# A Minibinder Against an Algal Glutaredoxin Domain-Containing Protein

The target was a glutaredoxin domain-containing protein from core chlorophytes.

Target sequence: MHSLAFALQPRLLATCARSSVSRPACAHSRPAPSVPRPTSRLSVRAMSASGSKGGGDYVSMVNEKNSVNAVTVYSKTYCPYCAEVKSLFKKIGVEAKVLELDNIADGSSVQEALAQITGQRTVPQVFVGGQHVGGCDDTVAAYQGGKLKTLLEQAGVTVNL

Starting binder sequence: QEELIENMKLSHRYMRAGGDPEEVESYYRRYARKARQLGRRSRRFQRFFREMRRDYNRLYLNQ

Computed backbone of the complex, before any changes:
Amino acid sequence: MHSLAFALQPRLLATCARSSVSRPACAHSRPAPSVPRPTSRLSVRAMSASGSKGGGDYVSMVNEKNSVNAVTVYSKTYCPYCAEVKSLFKKIGVEAKVLELDNIADGSSVQEALAQITGQRTVPQVFVGGQHVGGCDDTVAAYQGGKLKTLLEQAGVTVNL
Amino acid sequence: QEELIENMKLSHRYMRAGGDPEEVESYYRRYARKARQLGRRSRRFQRFFREMRRDYNRLYLNQ
């Protein structure tokens, strides 16, 4: 009847009142988007040069949609997570360009292109100012953490947060 | 809320059409949580949820 409590019970059902060692945010393995250092960047035309197979066509289409709209949401009408994202943008007064992939004949091809761009095949996928925010959980987290407001303002959108 | 019920009907139609089992399970669990939160406050939601639950049990749990 021995407890080896030294391994520390990672079960933090309640916050301990001591200012003990909390794991500092060590970035051991996370996708870190590199901060671009634009040294006088001129070429925005190179994006259309990647005309590989049919996937290339849809990749170009997705990149164009993301660049011309301040907010783009790739969605399916039957998905409750997509509905939650759309409701979030409606709540904060932001008009999003929504593509319902289940209503588009080429929807599966668009979804494959999204997977090539983002590494994720799921919906929803949210882009703000051409930057990938993520899916439902990522978008909600960005909203709650204030990052979504920052991204929207950088894209020229006024928000009522 | 009518918007919530309409979304559930679309998910239910996808489920009946043989939707992906992992997606359907995730959708069902989300609506089940909503059903518990709403309780008796929305009899229309509960009626549609019970119909969806019946089909989910028949089509996905008995396989």
């Amino acid at each position: 009847m021995h407890s080896l409590a030294f391994a520390l019970q990672p079960r933090l059902l309640a916050t301990c009142a001591r200012s003990s060692v909390s794991r500092p945010a060590c970035a051991h393995s996370r996708p870190a988007p590199s901060v671009p250092r634009p040294t006088s960047r001129l070429s925005v035309r190179a994006m259309s040069a990647s005309g590989s197979k049919g996937g290339g066509d849809y990749v170009s289409m997705v990149n164009e949609k993301n660049s011309v709209n301040a907010v783009t949401v790739y969605s399916k009408t039957y998905c409750p997570y997509c509905a939650e994202v759309k409701s979030l943008f409606k709540k904060i007064g932001v008009e999003a360009k929504v593509l319902e992939l289940d209503n588009i004949a080429d929807g599966s091809s668009v979804q494959e292109a999204l997977a090539q761009i983002t590494g994720q095949r799921t919906v929803p996928q949210v882009f703000v100012g051409g930057q990938h925010v993520g899916g439902c959980d990522d978008t909600v987290a960005a909203y709650q953490g204030g990052k979504l407001k920052t991204l929207l303002e950088q894209a020229g959108v006024t928000v009522n947060l | 809320q009518e918007e919530l019920i309409e979304n559930m009907k679309l998910s239910h139609r996808y489920m009946r059409a043989g939707g992906d089992p992992e997606e359907v399970e995730s959708y069902y669990r989300r609506y089940a949580r909503k059903a518990r939160q709403l309780g008796r406050r929305s009899r229309r939601f509960q009626r549609f949820f019970r119909e969806m639950r019946r089909d989910y049990n028949r089509l996905y749990l008995n396989q």

All structures and binding outcomes here were predicted by computation, and none was measured experimentally.

## Trial 1: Phe48 to Asn

Judged against the starting binder, Phe48 to Asn conferred improved predicted binding, and the variant became the working design. Neither side chain, on the binder's third helix, made steady contact with the target. The pose shifted, but no direct interaction explained the gain.

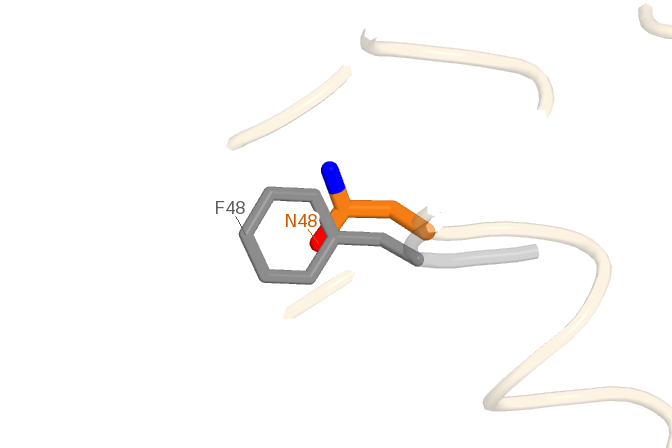
Phe48 to Asn, with no target residue near enough to draw; close-ups show old side chains in gray, new ones in orange and target residues in blue. Only one of the repeated predictions is pictured each time, with dashes for its possible hydrogen bonds; the text follows the consensus of the predictions, so the two can differ.

## Trial 2: Leu10 to Ala and Arg30 to Tyr

Set against the working design, this variant's predicted binding was far superior, and both swaps were kept. On the first helix, Leu10 had packed against the target's Tyr78, whereas alanine only grazed Thr77 and Tyr78. On the second, Tyr30 preserved arginine's packing on the target's Pro80 and Tyr81, replacing a salt bridge to Glu84 with a hydrogen bond. Reduced crowding, a rigid aromatic face, or both may have helped.

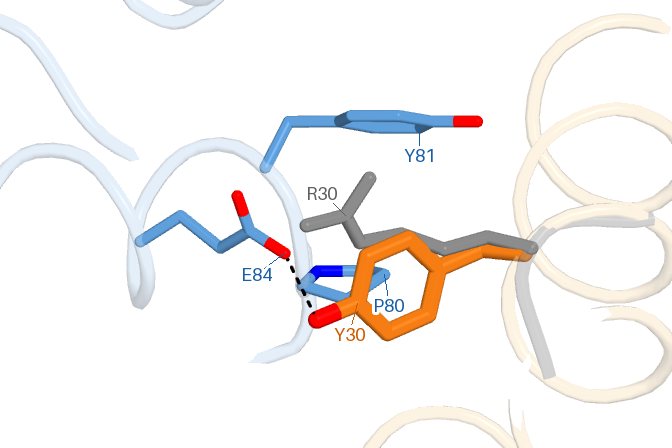
Arg30 to Tyr beside the target's Pro80, Tyr81 and Glu84, with the old binder overlaid on the new pose.

## Trial 3: Ser26 to Thr and Leu61 to Glu

The variant was predicted to bind about as well as the working design, which was retained. Ser26, on the second helix, had formed backbone and side-chain hydrogen bonds with the target's Tyr81. Threonine packed against that residue instead, perhaps compensating through its extra methyl group. Position 61 stayed clear of the interface.

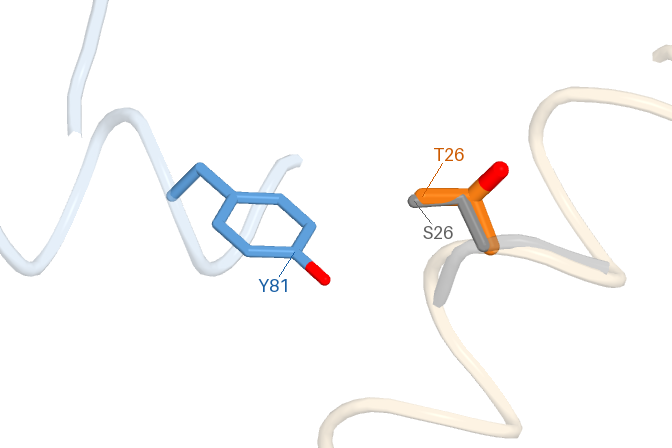
Ser26 to Thr beside the target's Tyr81.

## Trial 4: Gln1 to Glu, Lys34 to Arg and Gln63 to Arg

These swaps diminished predicted binding relative to the working design and were dropped. Neither end of the binder engaged the target, and Arg34, like lysine, only brushed the target's Glu84. The pose moved, but the contacts left the decline unexplained.

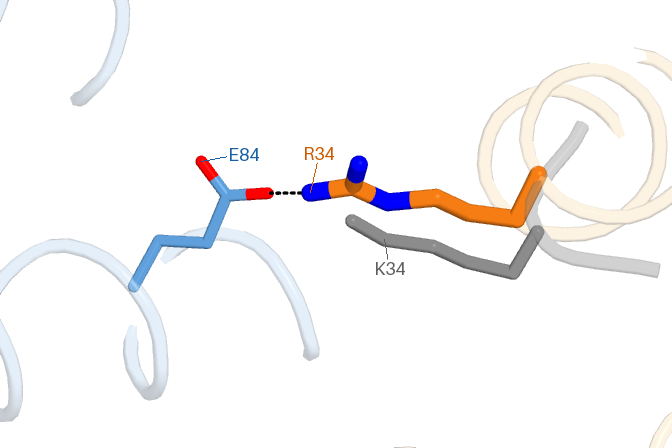
Lys34 to Arg beside the target's Glu84.

## Trial 5: Ala10 to Trp

The Ala10 to Trp variant's computed binding was inferior to that of the working design, so alanine stayed. Tryptophan turned a glancing contact into packing against the target's Tyr78, and the pose shifted. Its bulk may have disturbed the seating of neighboring residues: more contact at one position need not improve the whole interface.

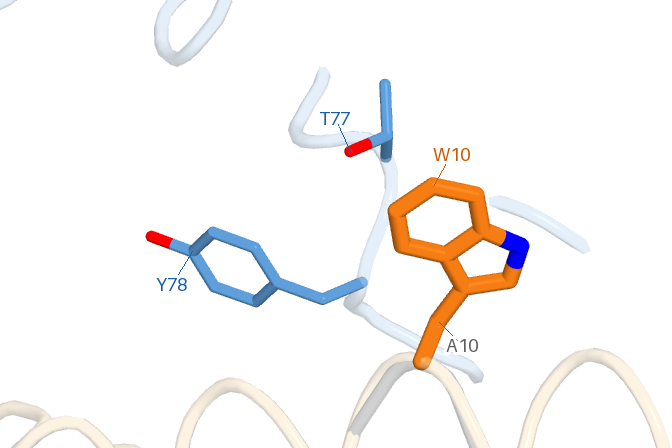
Ala10 to Trp beside the target's Thr77 and Tyr78, with the old binder overlaid.

## Trial 6: Tyr31 to Gly

Versus the working design, Tyr31 to Gly was predicted to be the weaker binder and was set aside. Removing this second-helix ring abolished its packing on the target's Pro80, although the binder's Asn7 reached that proline in the shifted pose. Aromatic rings pair well with proline, and flexible glycine may also have loosened the helix.

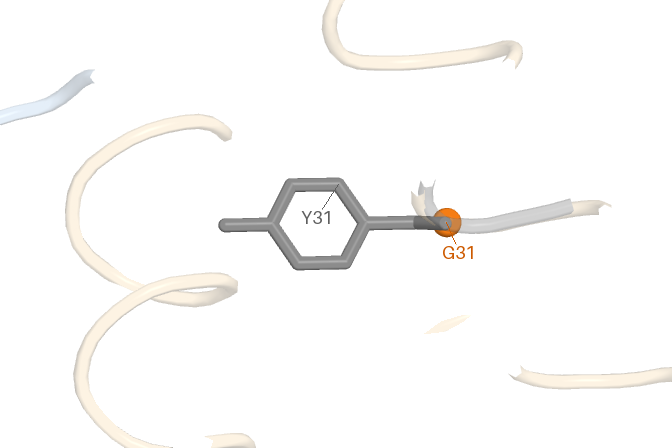
Tyr31 to Gly, with the old binder overlaid and no target residue near enough to draw.

## Trial 7: Ser26 to Gln and Lys34 to Gln

Judged against the working design, this pair conferred greatly diminished predicted binding and was discarded. Gln26 kept only the backbone hydrogen bond to the target's Tyr81, and Gln34 lost lysine's faint contact with Glu84. Since threonine had been tolerated at position 26, glutamine's length was a plausible cause, though losing a positive charge near Glu84 could also have contributed.

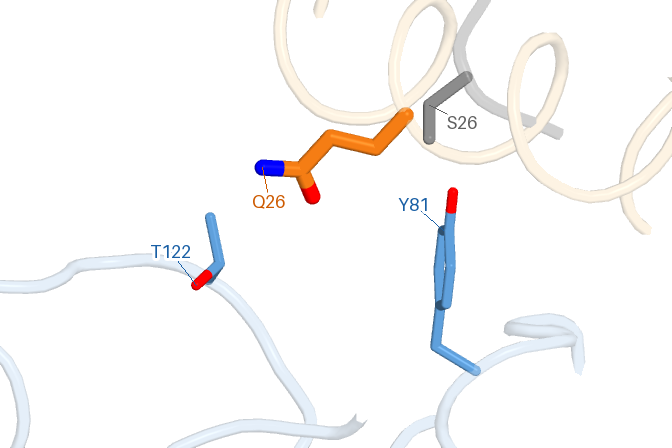
Ser26 to Gln beside the target's Tyr81 and Thr122.

## Trial 8: Asn7 to Phe and Ala10 to Leu

This variant's modelled binding was far inferior to that of the working design, and neither swap was kept. Phe7 and Leu10 packed on the target's Ala83 and Tyr78, respectively, which their predecessors had only skimmed. The binder shifted, and its Glu23 gained a hydrogen bond to the target's Gln111 while its Ser26 lost one to Tyr81. Added bulk on the first helix may have displaced the second.

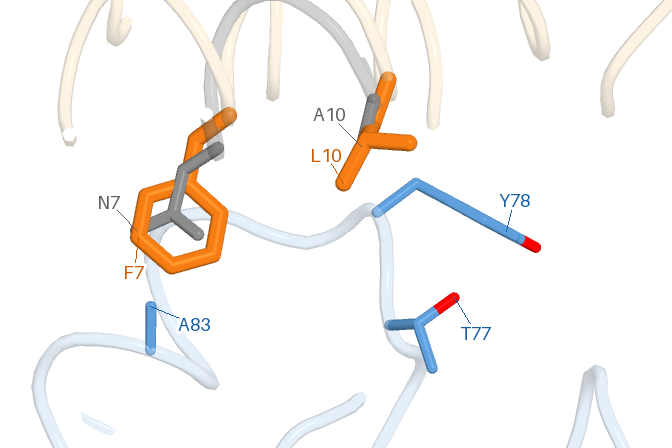
Asn7 to Phe and Ala10 to Leu beside the target's Thr77, Tyr78 and Ala83.

## Trial 9: Glu23 to Leu, Tyr30 to Phe and Lys34 to His

The variant was predicted to be a much weaker binder than the working design and was abandoned. Leu23 forfeited glutamate's salt bridge to the target's Lys76. Phe30 still packed well but lacked the hydroxyl for hydrogen bonding to the target's Glu84, which His34 only grazed. These polar losses probably outweighed a new salt bridge from the binder's Glu3 to the target's Lys90.

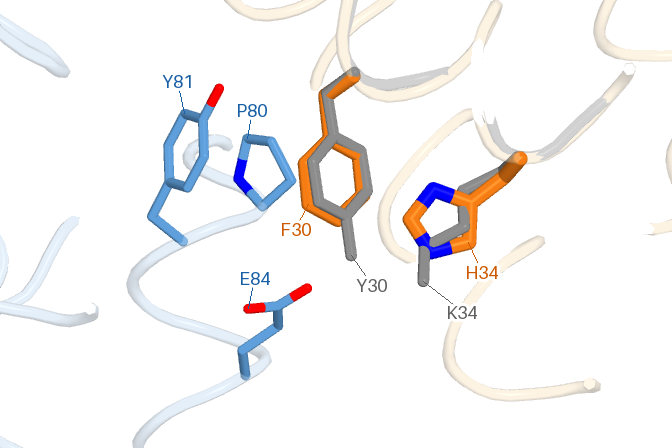
Tyr30 to Phe and Lys34 to His beside the target's Pro80, Tyr81 and Glu84, with the old binder overlaid.

## Trial 10: Asn7 to Asp, Tyr14 to Glu and Glu23 to Arg

Compared with the working design, these swaps sharply diminished predicted binding and were rejected. The variant could not be placed reliably on the target, so any explanation was tentative. Glu14 removed a ring that had packed on the target's Tyr78, Arg23 put a positive charge where glutamate had paired with Lys76, and Asp7 added charge near Ala83.

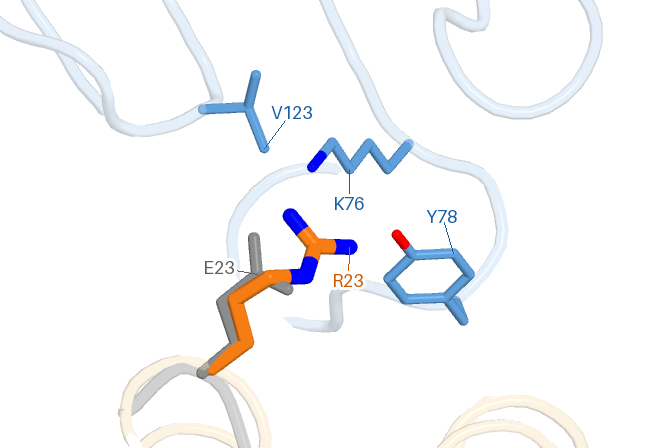
Glu23 to Arg, overlaid on the earlier pose beside the target's Lys76, Tyr78 and Val123.

## Trial 11: Ser11 to Pro and Tyr30 to Glu

Set against the working design, this variant's expected binding was far inferior, and it went no further. No dependable pose emerged. Proline could not supply serine's hydrogen bond to the backbone of the target's Tyr78 and might have kinked the first helix. Glu30 exchanged an aromatic ring for a charge likely to repel the target's Glu84.

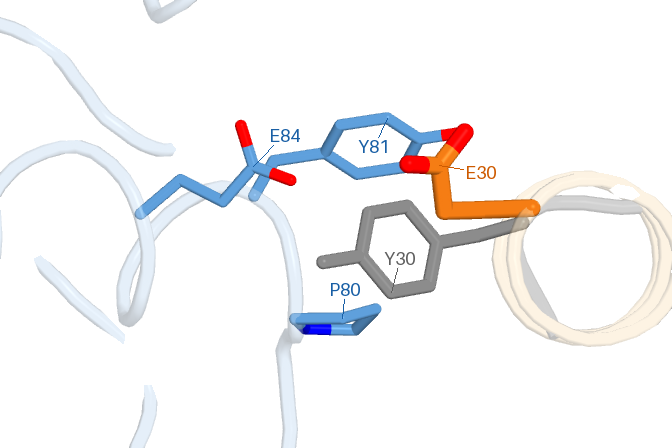
Tyr30 to Glu, overlaid on the earlier pose beside the target's Pro80, Tyr81 and Glu84.

## Trial 12: Tyr14 to Phe

Versus the working design, Tyr14 to Phe was predicted to be about an equally good binder, and tyrosine stayed. Both side chains packed on the target's Tyr78, suggesting that the ring did the work and the hydroxyl was dispensable.

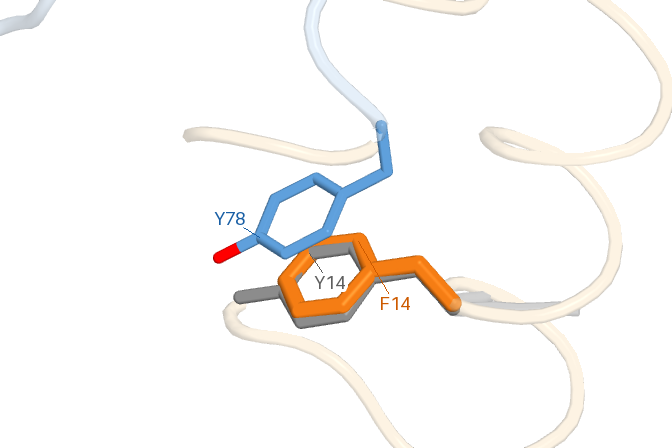
Tyr14 to Phe beside the target's Tyr78.

## Trial 13: Tyr14 to Phe, Tyr27 to Leu and Tyr60 to Met

This combination greatly diminished predicted binding relative to the working design and was not kept. Tyr27, on the second helix, had spanned the target's Tyr78, Cys79, Pro80 and Tyr81, whereas leucine reached only Tyr78 and Pro80. The binder's Ser26 lost a hydrogen bond to Tyr81 as its Glu23 gained one to Tyr78. Phe14 had been neutral alone and position 60 made no steady contact, making Leu27 the likeliest cause.

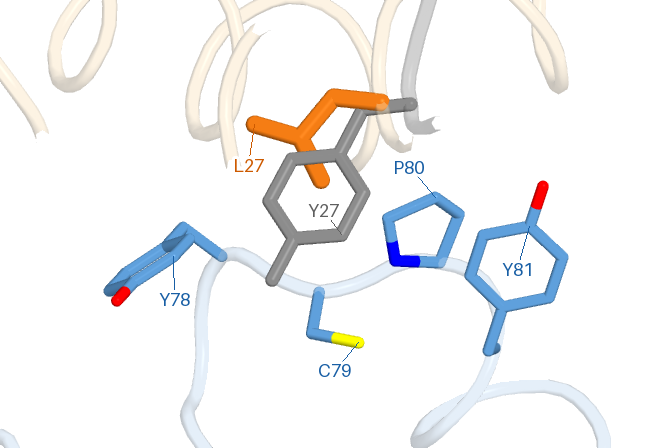
Tyr27 to Leu beside the target's Tyr78, Cys79, Pro80 and Tyr81.

## Trial 14: Glu6 to Arg, Met8 to Gln and Glu22 to Arg

This variant's predicted binding was superior to that of the working design, and all three swaps were carried forward. None of these positions, on the first two helices, touched the target steadily before or after. The pose shifted and the binder's net charge became more positive, but the contacts did not account for the improvement.

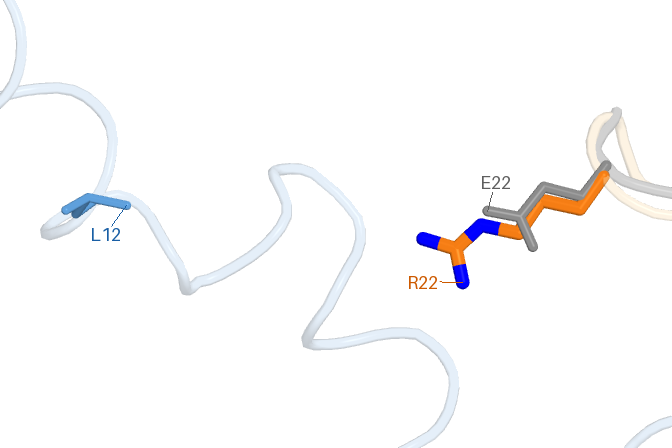
Glu22 to Arg near the target's Leu12.

## Trial 15: Ala10 to Ile and Tyr14 to Ile

Versus the new working design, this variant was predicted to be a much weaker binder and was dropped. Ala10 and Tyr14 had both rested against the target's Tyr78, but with isoleucines no trustworthy pose was found. Branched side chains may have crowded position 10 while failing to replace the flat ring at position 14.

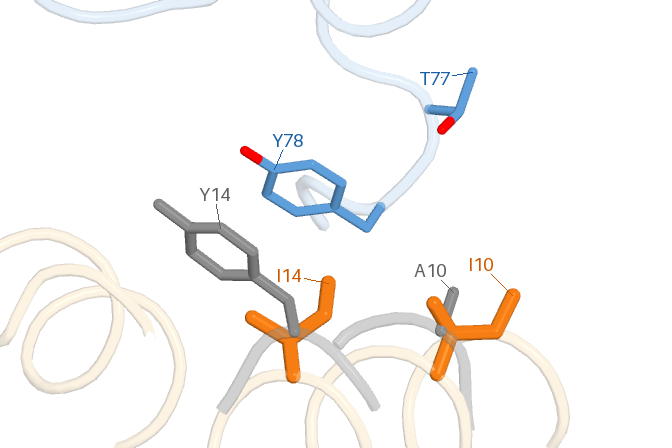
Ala10 to Ile and Tyr14 to Ile beside the target's Thr77 and Tyr78.

## Trial 16: Tyr27 to Leu

Judged against the working design, Tyr27 to Leu alone conferred diminished predicted binding, so tyrosine remained. Leucine packed only on the target's Pro80. Again the binder's Ser26 lost a hydrogen bond to the target's Tyr81, and its Glu23 gained one to Tyr78. Hydrophobicity alone apparently could not replace the ring's broad reach.

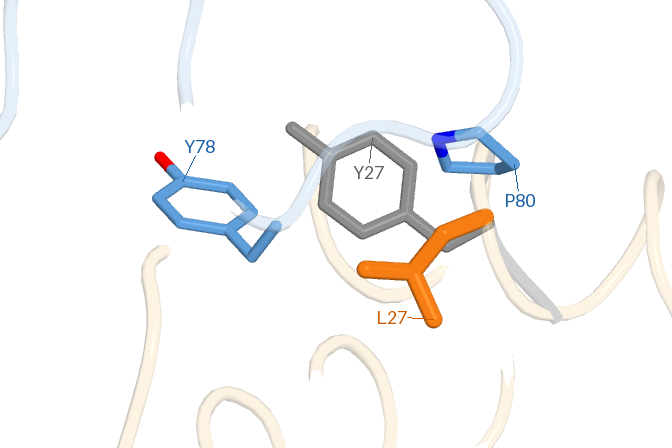
Tyr27 to Leu beside the target's Tyr78 and Pro80, with the old binder overlaid.

## Trial 17: Glu23 to Ser, Tyr30 to His and Tyr31 to Trp

The variant's computed binding was inferior to that of the working design, and the swaps were discarded. Ser23 lost the salt bridge to the target's Lys76. His30 and Trp31 both packed on the target's Pro80, but histidine gave up tyrosine's contacts with Tyr81 and Glu84. New links from the binder's Glu3 to the target's Lys90, and from its Asn7 to Thr77 and Ala83, seemed insufficient compensation.

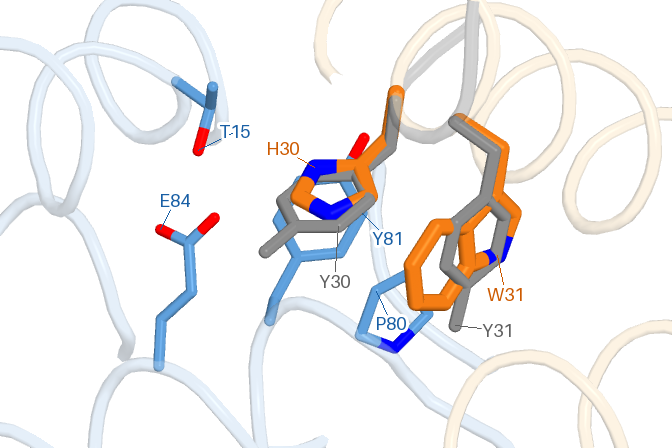
Tyr30 to His and Tyr31 to Trp near the target's Thr15, Pro80, Tyr81 and Glu84, with the old binder overlaid.

## Trial 18: Ala10 to Tyr and Tyr31 to Met

The variant was predicted to bind more weakly than the working design and was not adopted. Tyr10 and Met31 kept their predecessors' packing on the target's Tyr78 and Pro80, respectively, and the binder's Glu3 gained a hydrogen bond to the target's Ser87. The contacts offered no clear cause, although bulk at position 10 and loss of the ring at 31 both echoed earlier setbacks.

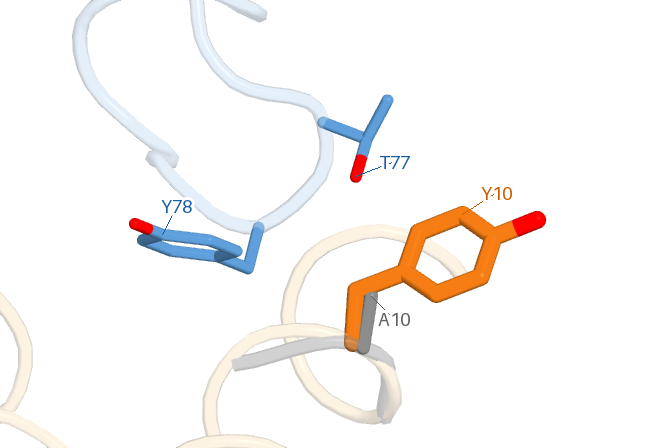
Ala10 to Tyr beside the target's Thr77 and Tyr78, with the old binder overlaid.

## The final design

The best design came from trial 14 and carried Glu6 to Arg, Met8 to Gln, Leu10 to Ala, Glu22 to Arg, Arg30 to Tyr and Phe48 to Asn. Its interface was confidently modelled, and its predicted binding far exceeded that of the starting binder.

Final sequence: QEELIRNQKASHRYMRAGGDPREVESYYRYYARKARQLGRRSRRFQRNFREMRRDYNRLYLNQ

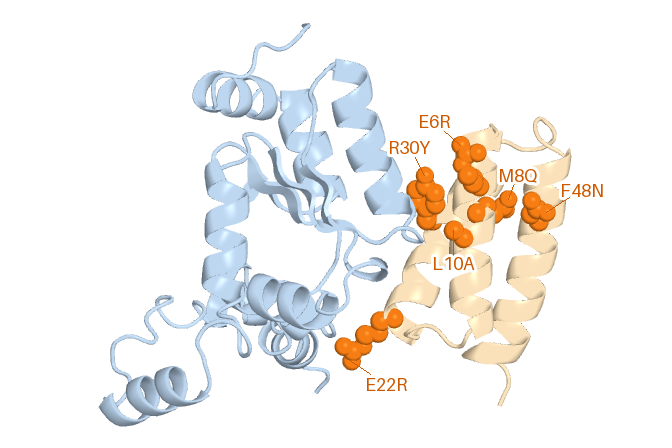
The final complex, with the target pale blue, the binder pale orange and side chains that differ from the start as orange spheres.

## What the target wants from a binder

The predictions favored aromatic rings around the target's Tyr78 to Tyr81 segment. The binder's Tyr27 spanned it, Tyr31 covered Pro80, and either tyrosine or phenylalanine at position 14 met Tyr78. Tyr30 combined packing on Pro80 and Tyr81 with a hydrogen bond to Glu84.

Small side chains were favored alongside these rings: alanine at binder position 10, and serine or threonine at 26. Polar contacts completed the interface, with the binder's Ser11 bonding to the backbone of the target's Tyr78, Glu23 pairing with Lys76, and Arg33 hydrogen bonding to Tyr81. Ser11 and Glu23 were changed only in combination with other swaps, and Arg33 never, so their individual worth remained uncertain.

The predictions most directly disfavored tryptophan at position 10, leucine at 27 and glycine at 31. Combined swaps also argued against other bulky residues at 10, proline at 11, loss of the ring at 14 or the acid at 23, and an acid at 30 facing the target's Glu84.